# A helical minibinder against a histidine-containing phosphotransfer protein

A lone tryptophan sits among the tyrosine, leucine and isoleucine side chains of one helical face of the target, a histidine-containing phosphotransfer protein from Asteroideae. A 79-residue minibinder lay against this surface through its second and third helices. All structures and binding effects described here came from computation, and none should be taken as an experimental result.

Target sequence: MCSDVDDVFYGYHSPRSKCSAVQLAEMIKSFCVEVEREISELEGYSKLPNIDFAMTSKLARSIKARSILIGAKNVRGSCVYVIEACLVSDEETLSYAVLGLRNGFKRTKMRFETYLELWNRIAEKEKQLGEAKK

Starting binder sequence: MSEEIKELFEEIEELLEEIEESDDAEEKIDLIQEIFKILNKLLDKAEEEGDEEAFKRIAEIFFRVSERLQKLIKEMANQ

Predicted structure:
């Protein structure tokens, strides 16, 4: 929870709204970092000569849980397809599902990066304006 | 405030109205994404023109929409 005073955001909006934006930015950063790591691991297990369906499915469930917490419906749906392909040990379906998961995450990450860019730009400008006043 | 900046703010107001009329969380997120893209363009223009009043309005909209987005995320997480 962001409870500290953040000088950069004073003067334009309520402290609660600015704290909420910081919290969202932190959630987004954590999601993008952790899901990238887990997708990379999942891709590795799914492409072994002897496919590790159990580990692939385990990672997909972890990614799914993270996606639910941040409302990333595309990533959540892609994880379901991966899990289903693993359940029936279908290598060809799994290959398509894993590609779909990577692509779904890429689209979601791009959307979140737009938010993070805005957040950083506005914070930097507010800092510059606060310094100019002093 | 330049005419170009005013037109971009009008586009955002139309998108905000569409968000309030929508029943679909995915549609709302797409509309919010469009607003963020316009806010980036507005930041570019406000910086080029040295328009601090436009910047203040950009920041107000950003924080309002960010709060809305966080509420949508919580709703979707709760199903």
């Amino acid at each position: 929870m962001c409870s500290d005073v953040d000088d950069v955001f004073y003067g334009y909006h309520s402290p609660r709204s600015k704290c909420s934006a910081v919290q969202l930015a932190e959630m987004i950063k954590s999601f993008c970092v952790e899901v990238e790591r887990e997708i990379s691991e999942l891709e590795g297990y799914s492409k072994l000569p002897n496919i590790d369906f159990a580990m692939t499915s385990k990672l997909a469930r972890s990614i799914k849980a993270r996606s639910i917490l941040i409302g990333a419906k595309n990533v959540r749906g892609s994880c379901v397809y991966v899990i289903e392909a693993c359940l029936v040990s279908d290598e060809e379906t799994l290959s398509y599902a894993v590609l779909g998961l990577r692509n779904g995450f890429k689209r979601t990450k791009m959307r979140f990066e737009t938010y993070l860019e805005l957040w950083n730009r506005i914070a930097e400008k507010e800092k510059q304006l606060g310094e100019a006043k002093k | 405030m330049s005419e170009e900046i005013k037109e971009l703010f009008e586009e955002i107001e139309e998108l905000l109205e569409e968000i309030e009329e929508s029943d679909d969380a995915e549609e709302k997120i797409d509309l919010i994404q469009e607003i963020f893209k316009i806010l980036n363009k507005l930041l570019d223009k406000a910086e080029e023109e040295g328009d601090e009043e436009a910047f203040k309005r950009i920041a107000e909209i950003f924080f309002r929409v960010s709060e809305r987005l966080q509420k949508l995320i919580k709703e979707m997480a709760n199903q």

The tryptophan, W119, formed a hydrophobic patch with the target's Y115, L118 and I122, bordered by charged residues including R111, E117, R121 and E126. Each round introduced mutations into the working design, the best binder found up to that point, and was judged against it.

## The polar border of the tryptophan patch

In round 1, the K37E+N40K+F63Y variant was predicted to be a better binder than the starting design. Binder K37 had only grazed the target's T114, whereas glutamate packed against it and made a hydrogen bond. K40 exchanged asparagine's hydrogen bonds to target R121 for a salt bridge with E117. Y63 kept much of the phenylalanine's packing and added a hydrogen bond to target E126. Better polar pairing plausibly helped, though no single mutation could be credited. All three entered the working design.

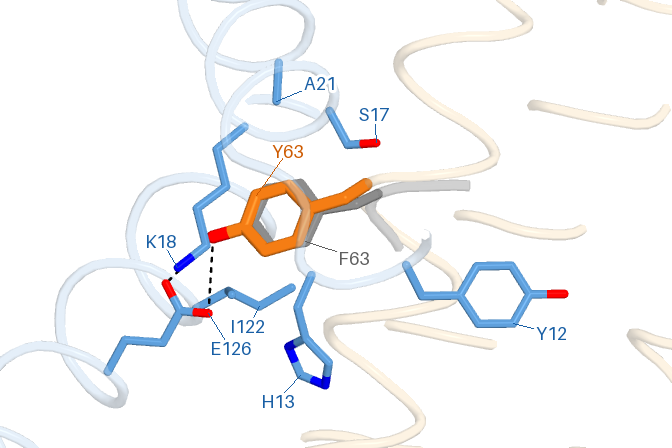
F63Y near target S17, K18, A21, I122 and E126, with the old side chain gray, the new one orange and target residues blue. The close-ups each come from a single predicted structure, whose polar contacts are dashed; the text goes by what most predictions agree on, which may be fewer bonds.

When Q33V+Y63W was applied in round 2, predicted binding went down. Valine packed against target R111 as glutamine had, but the binder's E37 lost its hydrogen bond to T114. The larger ring at 63 still bonded to target E126, yet left S17 and K18 for W119 and A123. Either shift could have been costly, and the pair was dropped.

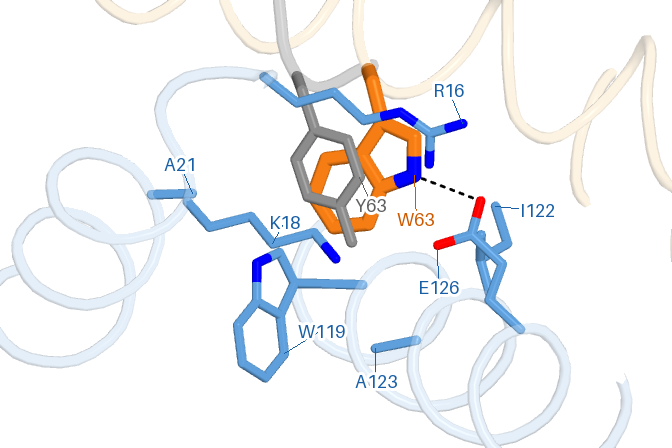
Y63W with target K18, A21, W119, I122, A123 and E126.

## Helix 3 and the end of the target's last helix

Predicted affinity for the F55Q+E60T+E67P variant of round 3 went down. Binder F55 had lain across target I122, K125, E126 and L129, while glutamine only brushed K125. T60 lost contact with target Y12, and P67 lost the hydrogen bond to S17. Proline also lacks the backbone NH that a helix needs, which made it a reasonable suspect. None of the three was kept.

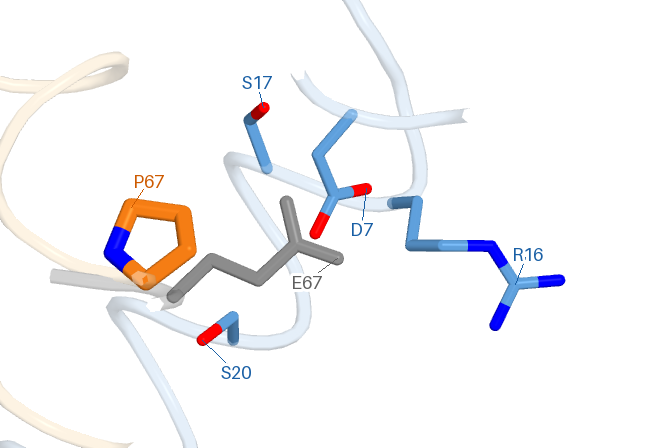
E67P beside target R16, S17 and S20.

In round 4, the D30S+E52N+F55Y variant kept roughly its predicted affinity. Serine gave up the salt bridge from binder position 30 to target R111, N52 settled against L129, and Y55 retained only K125 of the phenylalanine's four partners. The lost contacts were apparently dispensable or offset, and the working design stayed unchanged.

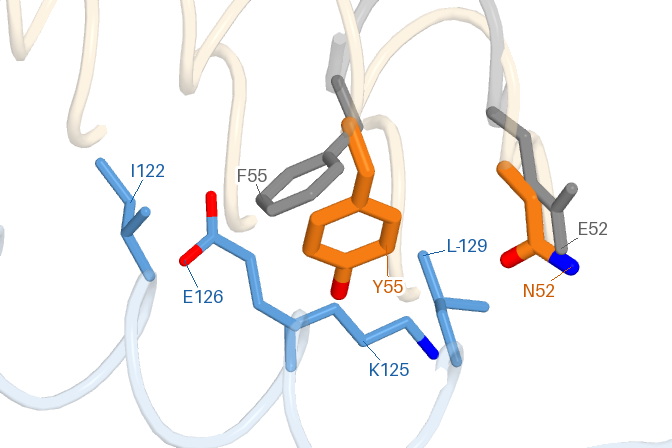
F55Y and E52N near target I122, K125, E126 and L129.

The F55I+A77L form in round 5 was modelled as performing on a par with the working design. Isoleucine likewise packed only on target K125, while L77 turned alanine's glancing contact with target I68 and L69 into real packing. This suggested again that position 55 did not require phenylalanine, but neither mutation was retained.

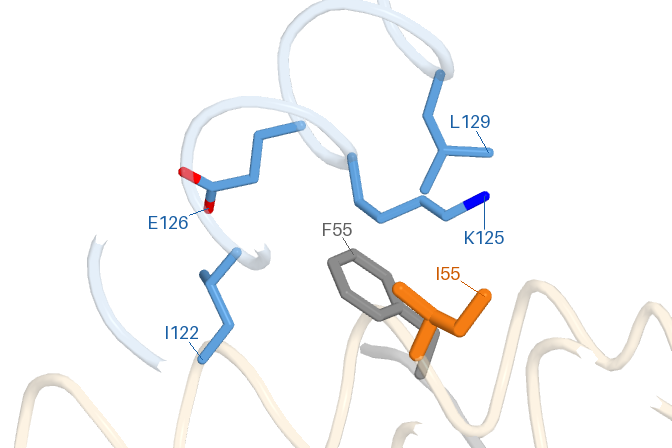
F55I facing target I122, K125, E126 and L129.

## The middle of helix 3

With E37D+F62G+Q70M in place in round 6, the binder was predicted to hold the target more loosely. Binder F62 had packed against all four residues of the tryptophan patch, and glycine made no lasting contact. D37 turned from target T114 to a salt bridge with R111, and binder K40 lost its bridge to E117. M70 traded hydrogen bonds to target S20 and Q23 for wider packing that reached L24 and M27. The missing ring was a likely cause, though not an isolated one, and the set was discarded.

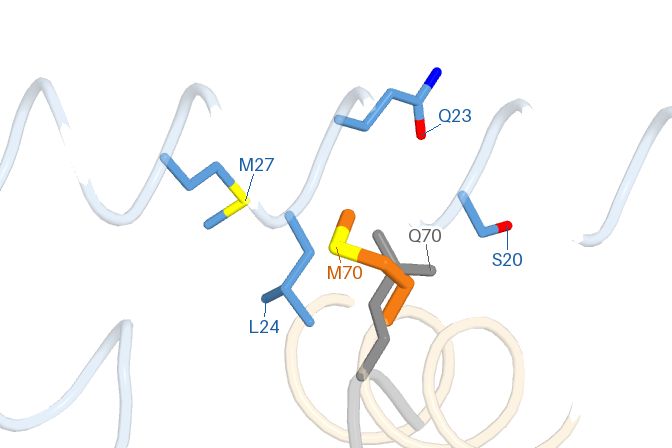
Q70M among target S20, Q23, L24 and M27.

In round 7, the L39K+F62Y+E67K variant was predicted to be a far worse binder than the working design. No reliable bound arrangement emerged, so new contacts could not be read. Previously, binder L39 had rested on target L118, F62 had covered the patch, and E67 had hydrogen-bonded to S17. Placing a charge and a hydroxyl against hydrophobic surface may have been expensive, since both must shed water there. The variant was set aside.

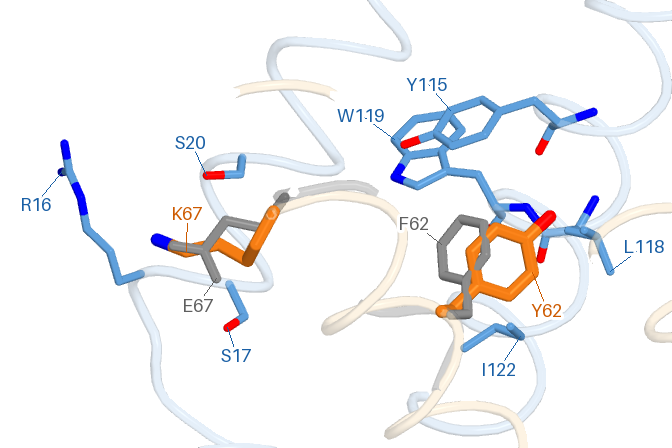
F62Y and E67K laid onto the earlier design's pose, with target S17, S20, Y115, L118, W119 and I122.

## The surface around the target's I70 and R111

When E34D+I73F was applied in round 8, predicted binding went up. Binder E34 had made no persistent contact, but the shorter aspartate formed a salt bridge with target R111. Binder I73 had packed only on target I70, whereas phenylalanine also reached L24, M27 and F112. The ring seemed to fill a hydrophobic recess that isoleucine had left largely unused, although its share of the gain could not be separated from the salt bridge's. Both mutations joined the working design.

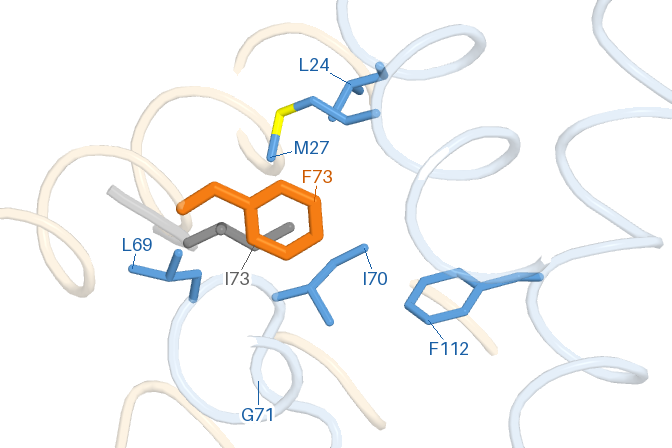
I73F with target L24, M27, I70 and F112.

Predicted affinity for the D44N+M76L variant of round 9 stayed about the same. Asparagine replaced the salt bridge to target R121 with a hydrogen bond. Leucine only skimmed target residues I68 to G71, where methionine had packed on G71. Both positions appeared to tolerate conservative changes, which were not carried forward.

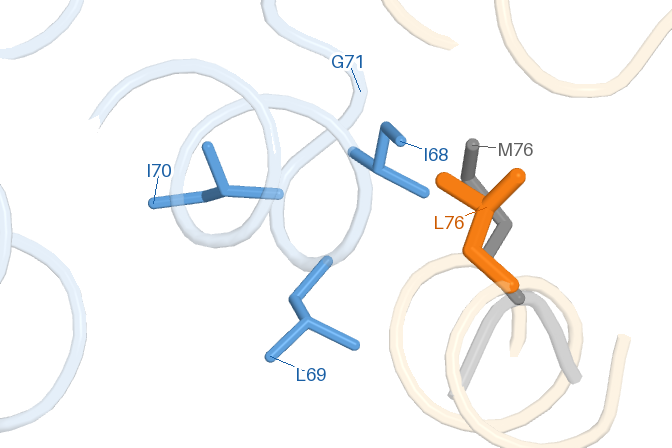
M76L alongside target I68, L69, I70 and G71.

In round 10, the E26P+Q33R variant lost predicted affinity. Proline removed the salt bridge from binder position 26 to target R76 and kept only a slight touch on K73. R33 still packed on target R111 but brought a like charge close to it, and binder D34 lost its bridge to that arginine. Repulsion on this basic border offered one explanation, and proline's backbone constraints another. The pair was rejected.

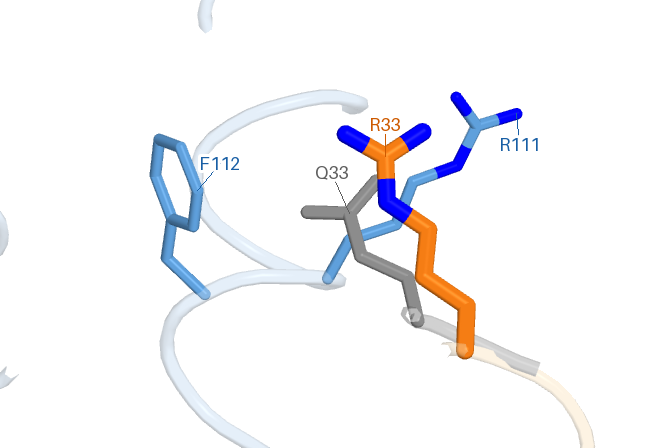
Q33R next to target R111 and F112.

## Helix 2 across Y115 and L118

The F36H+F62K form in round 11 was modelled as performing far worse than the working design. Histidine packed on target Y115 and L118, as phenylalanine had, but with a more polar ring. Lysine at 62 kept W119 and I122 while losing Y115 and L118. The hydrophobic center thus faced two polar substitutes, probably a poor exchange despite the surviving contacts. Both phenylalanines stayed.

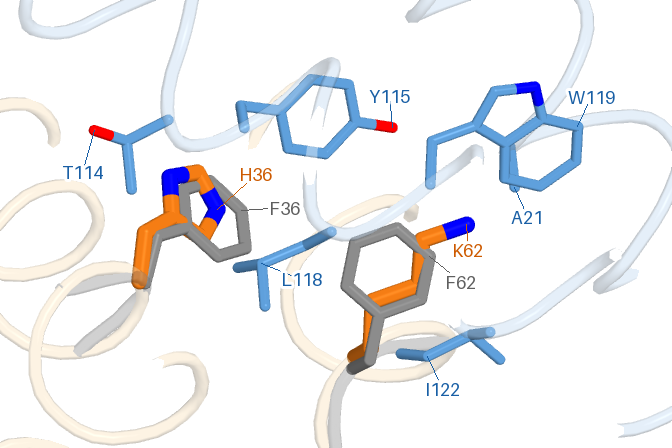
F62K and F36H against target Y115, L118, W119 and I122.

With K40F+E47S in place in round 12, the binder was expected to hold the target more loosely. F40 packed on target E117 and L118 but could not reproduce lysine's salt bridge to E117. S47 made no regular contact, losing the bridge to target R121. Added hydrophobic surface seemingly could not make up for the lost charge pairs, and the mutations were dropped.

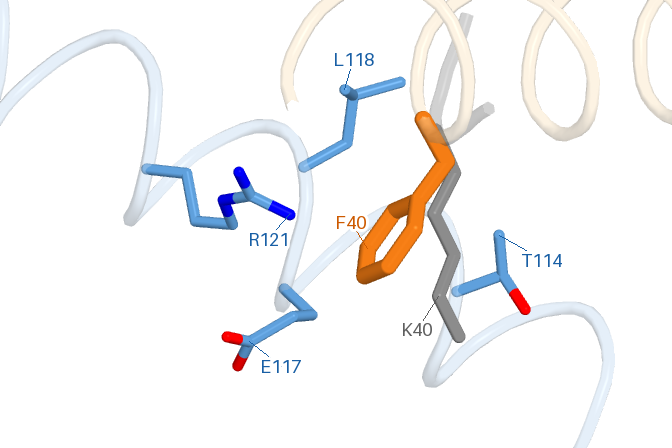
K40F near target T114, E117, L118 and R121.

In round 13, the F36V+L39W variant was predicted to be a far worse binder than the working design. Valine packed on target T114 and Y115 but no longer on L118. Tryptophan, despite its size, only grazed L118, against which leucine had packed. Binder E37 also lost its hold on T114. Poorer coverage of L118 from both positions may explain the large drop, and neither change was kept.

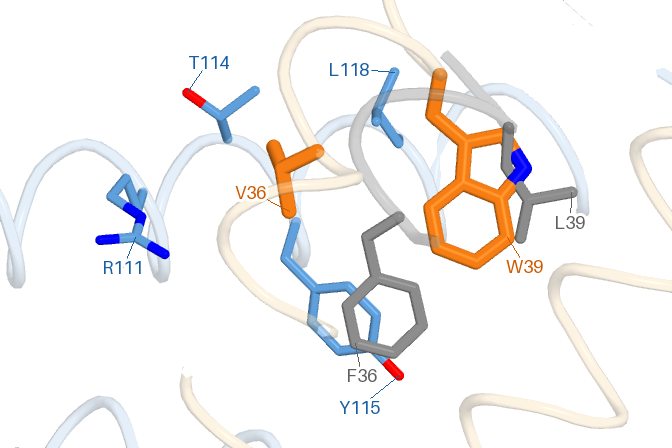
F36V and L39W with target T114, Y115 and L118.

When F36W+Y63F was applied in round 14, predicted binding stayed essentially flat. W36 preserved the contacts with target Y115 and L118 and extended to R111 and F112. F63 lost contact with target E126, including the hydrogen bond, but kept its other packing. That bond therefore looked nonessential, unless the tryptophan compensated for it. The working design was left as it was.

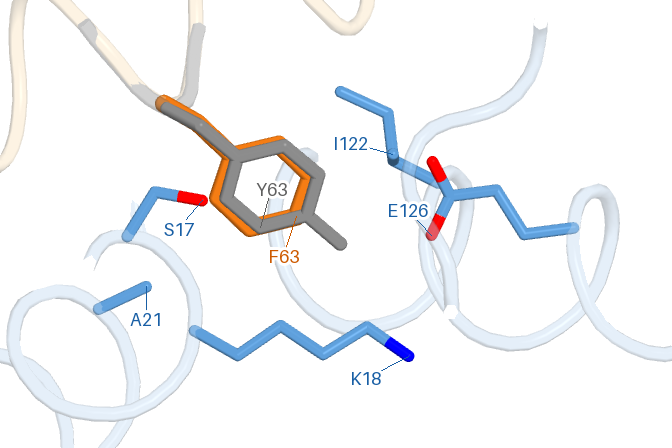
Y63F among target S17, K18, A21, I122 and E126.

Predicted affinity for the D30G+F36W+K71L variant of round 15 stayed about level. W36 made the same broadened contacts. Glycine lost the salt bridge to target K73 and the backbone hydrogen bond to R111, while binder position 71 had no stable target contact before or after. A larger aromatic at 36 again appeared acceptable without evident benefit, and the set was not adopted.

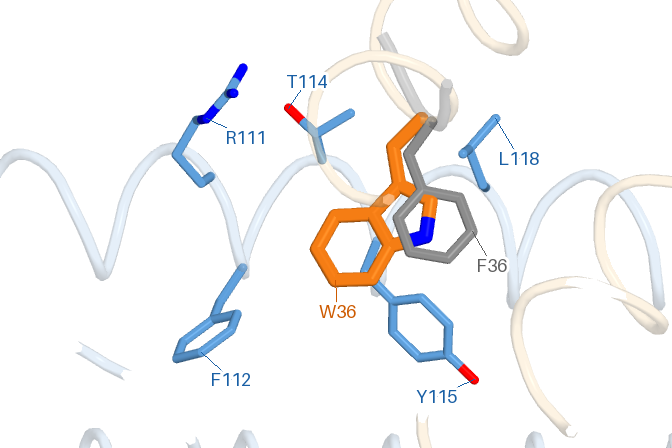
F36W with target R111, F112, Y115 and L118.

## Along helix 3 to the G71 loop

In round 16, the F55L+F73Y variant largely kept its predicted affinity. L55 made no sustained contact, a further sign that this position contributed little, although binder E47 gained a salt bridge to target K125. Y73 lost target F112, kept L24, M27 and I70, and hydrogen-bonded to the I70 backbone. Finding a partner may have made its hydroxyl tolerable. Neither mutation was taken forward.

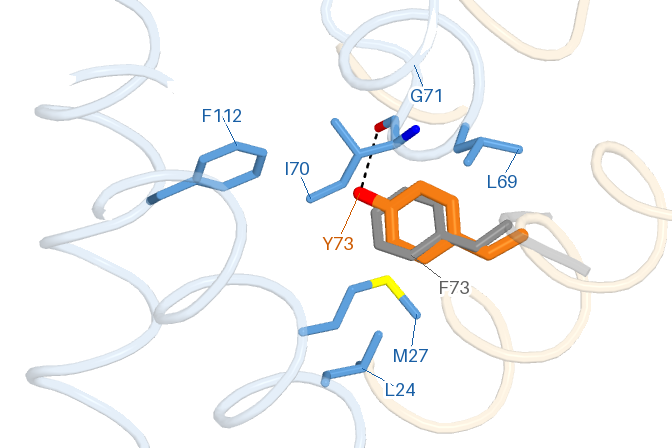
F73Y near target L24, M27, I70 and F112.

The F62I+M76I form in round 17 was modelled as performing worse than the working design. I62 retained target L118 and I122 but lost the aromatic partners Y115 and W119. I76 packed on target I68 instead of G71. Hydrophobicity alone seemed insufficient at 62, where a flat ring spanned more of the patch, though the second mutation may have contributed. Both were dropped.

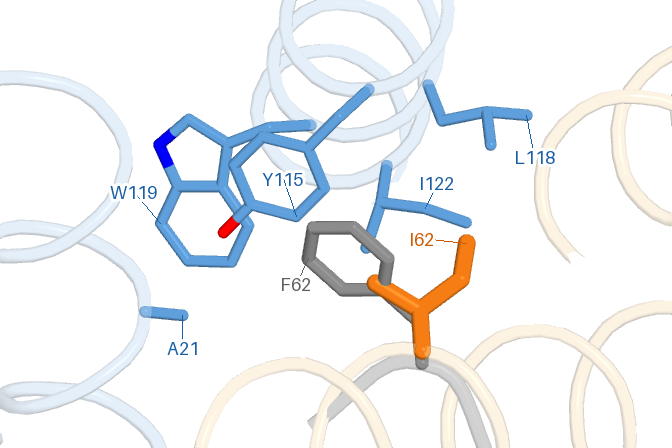
F62I facing target Y115, L118, W119 and I122.

With E26Q+E47K in place in round 18, the binder was predicted to hold the target much as before. Q26 lost the salt bridge to target R76, kept its packing on K73 and hydrogen-bonded to the G71 backbone. K47 lost the bridge to target R121 and found no other partner. These outer charge pairs appeared expendable, pointing toward K40F in round 12 and toward proline or R33 in round 10 as the likelier liabilities. The working design was unchanged.

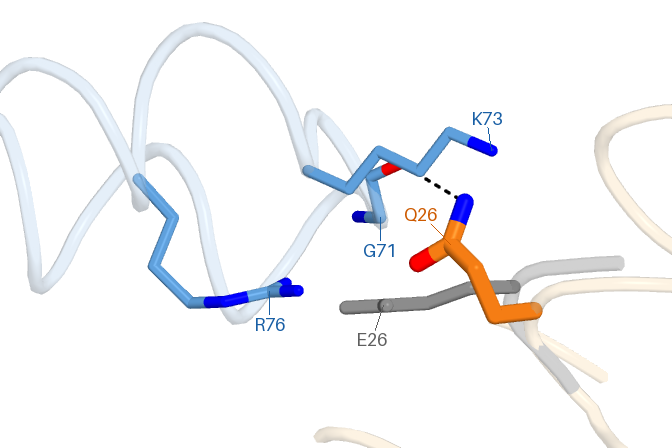
E26Q beside target G71, K73 and R76.

## The assembled interface

The best design was that of round 8, carrying E34D+K37E+N40K+F63Y+I73F. It was predicted to bind better than the starting design, with a confidently modelled interface.

Final binder sequence: MSEEIKELFEEIEELLEEIEESDDAEEKIDLIQDIFEILKKLLDKAEEEGDEEAFKRIAEIFYRVSERLQKLFKEMANQ

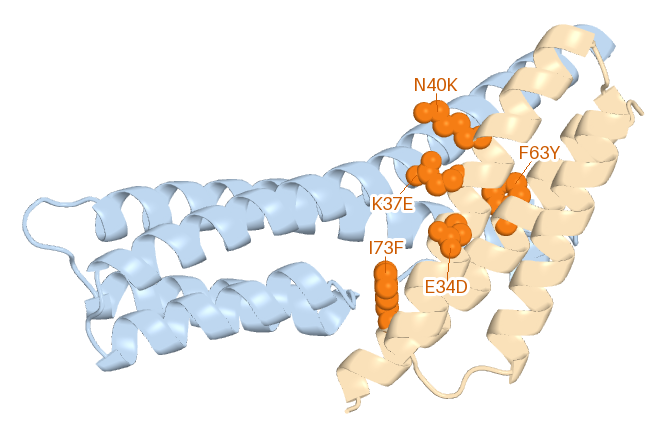
The final complex, with the target pale blue, the binder pale orange and the side chains that differ from the start as orange spheres.

The predictions favored a hydrophobic center on the target's Y115, L118, W119 and I122, supplied by binder F62, L39 and a large aromatic, phenylalanine or tryptophan, at 36. Every variant that replaced F62 or L39 fared worse, though always alongside other mutations. Phenylalanine or tyrosine suited binder position 73, against target L24, M27 and I70, and also position 63, beside A21 and I122.

Around that center, the models favored binder D34 facing target R111, E37 bonding to T114, and K40 paired with E117. Binder positions 30, 44, 47 and 55 were more forgiving. The predictions argued against small, polar or charged residues on the hydrophobic center, tryptophan at 39 or 63, positive charge beside target R111, and proline in the binding helices.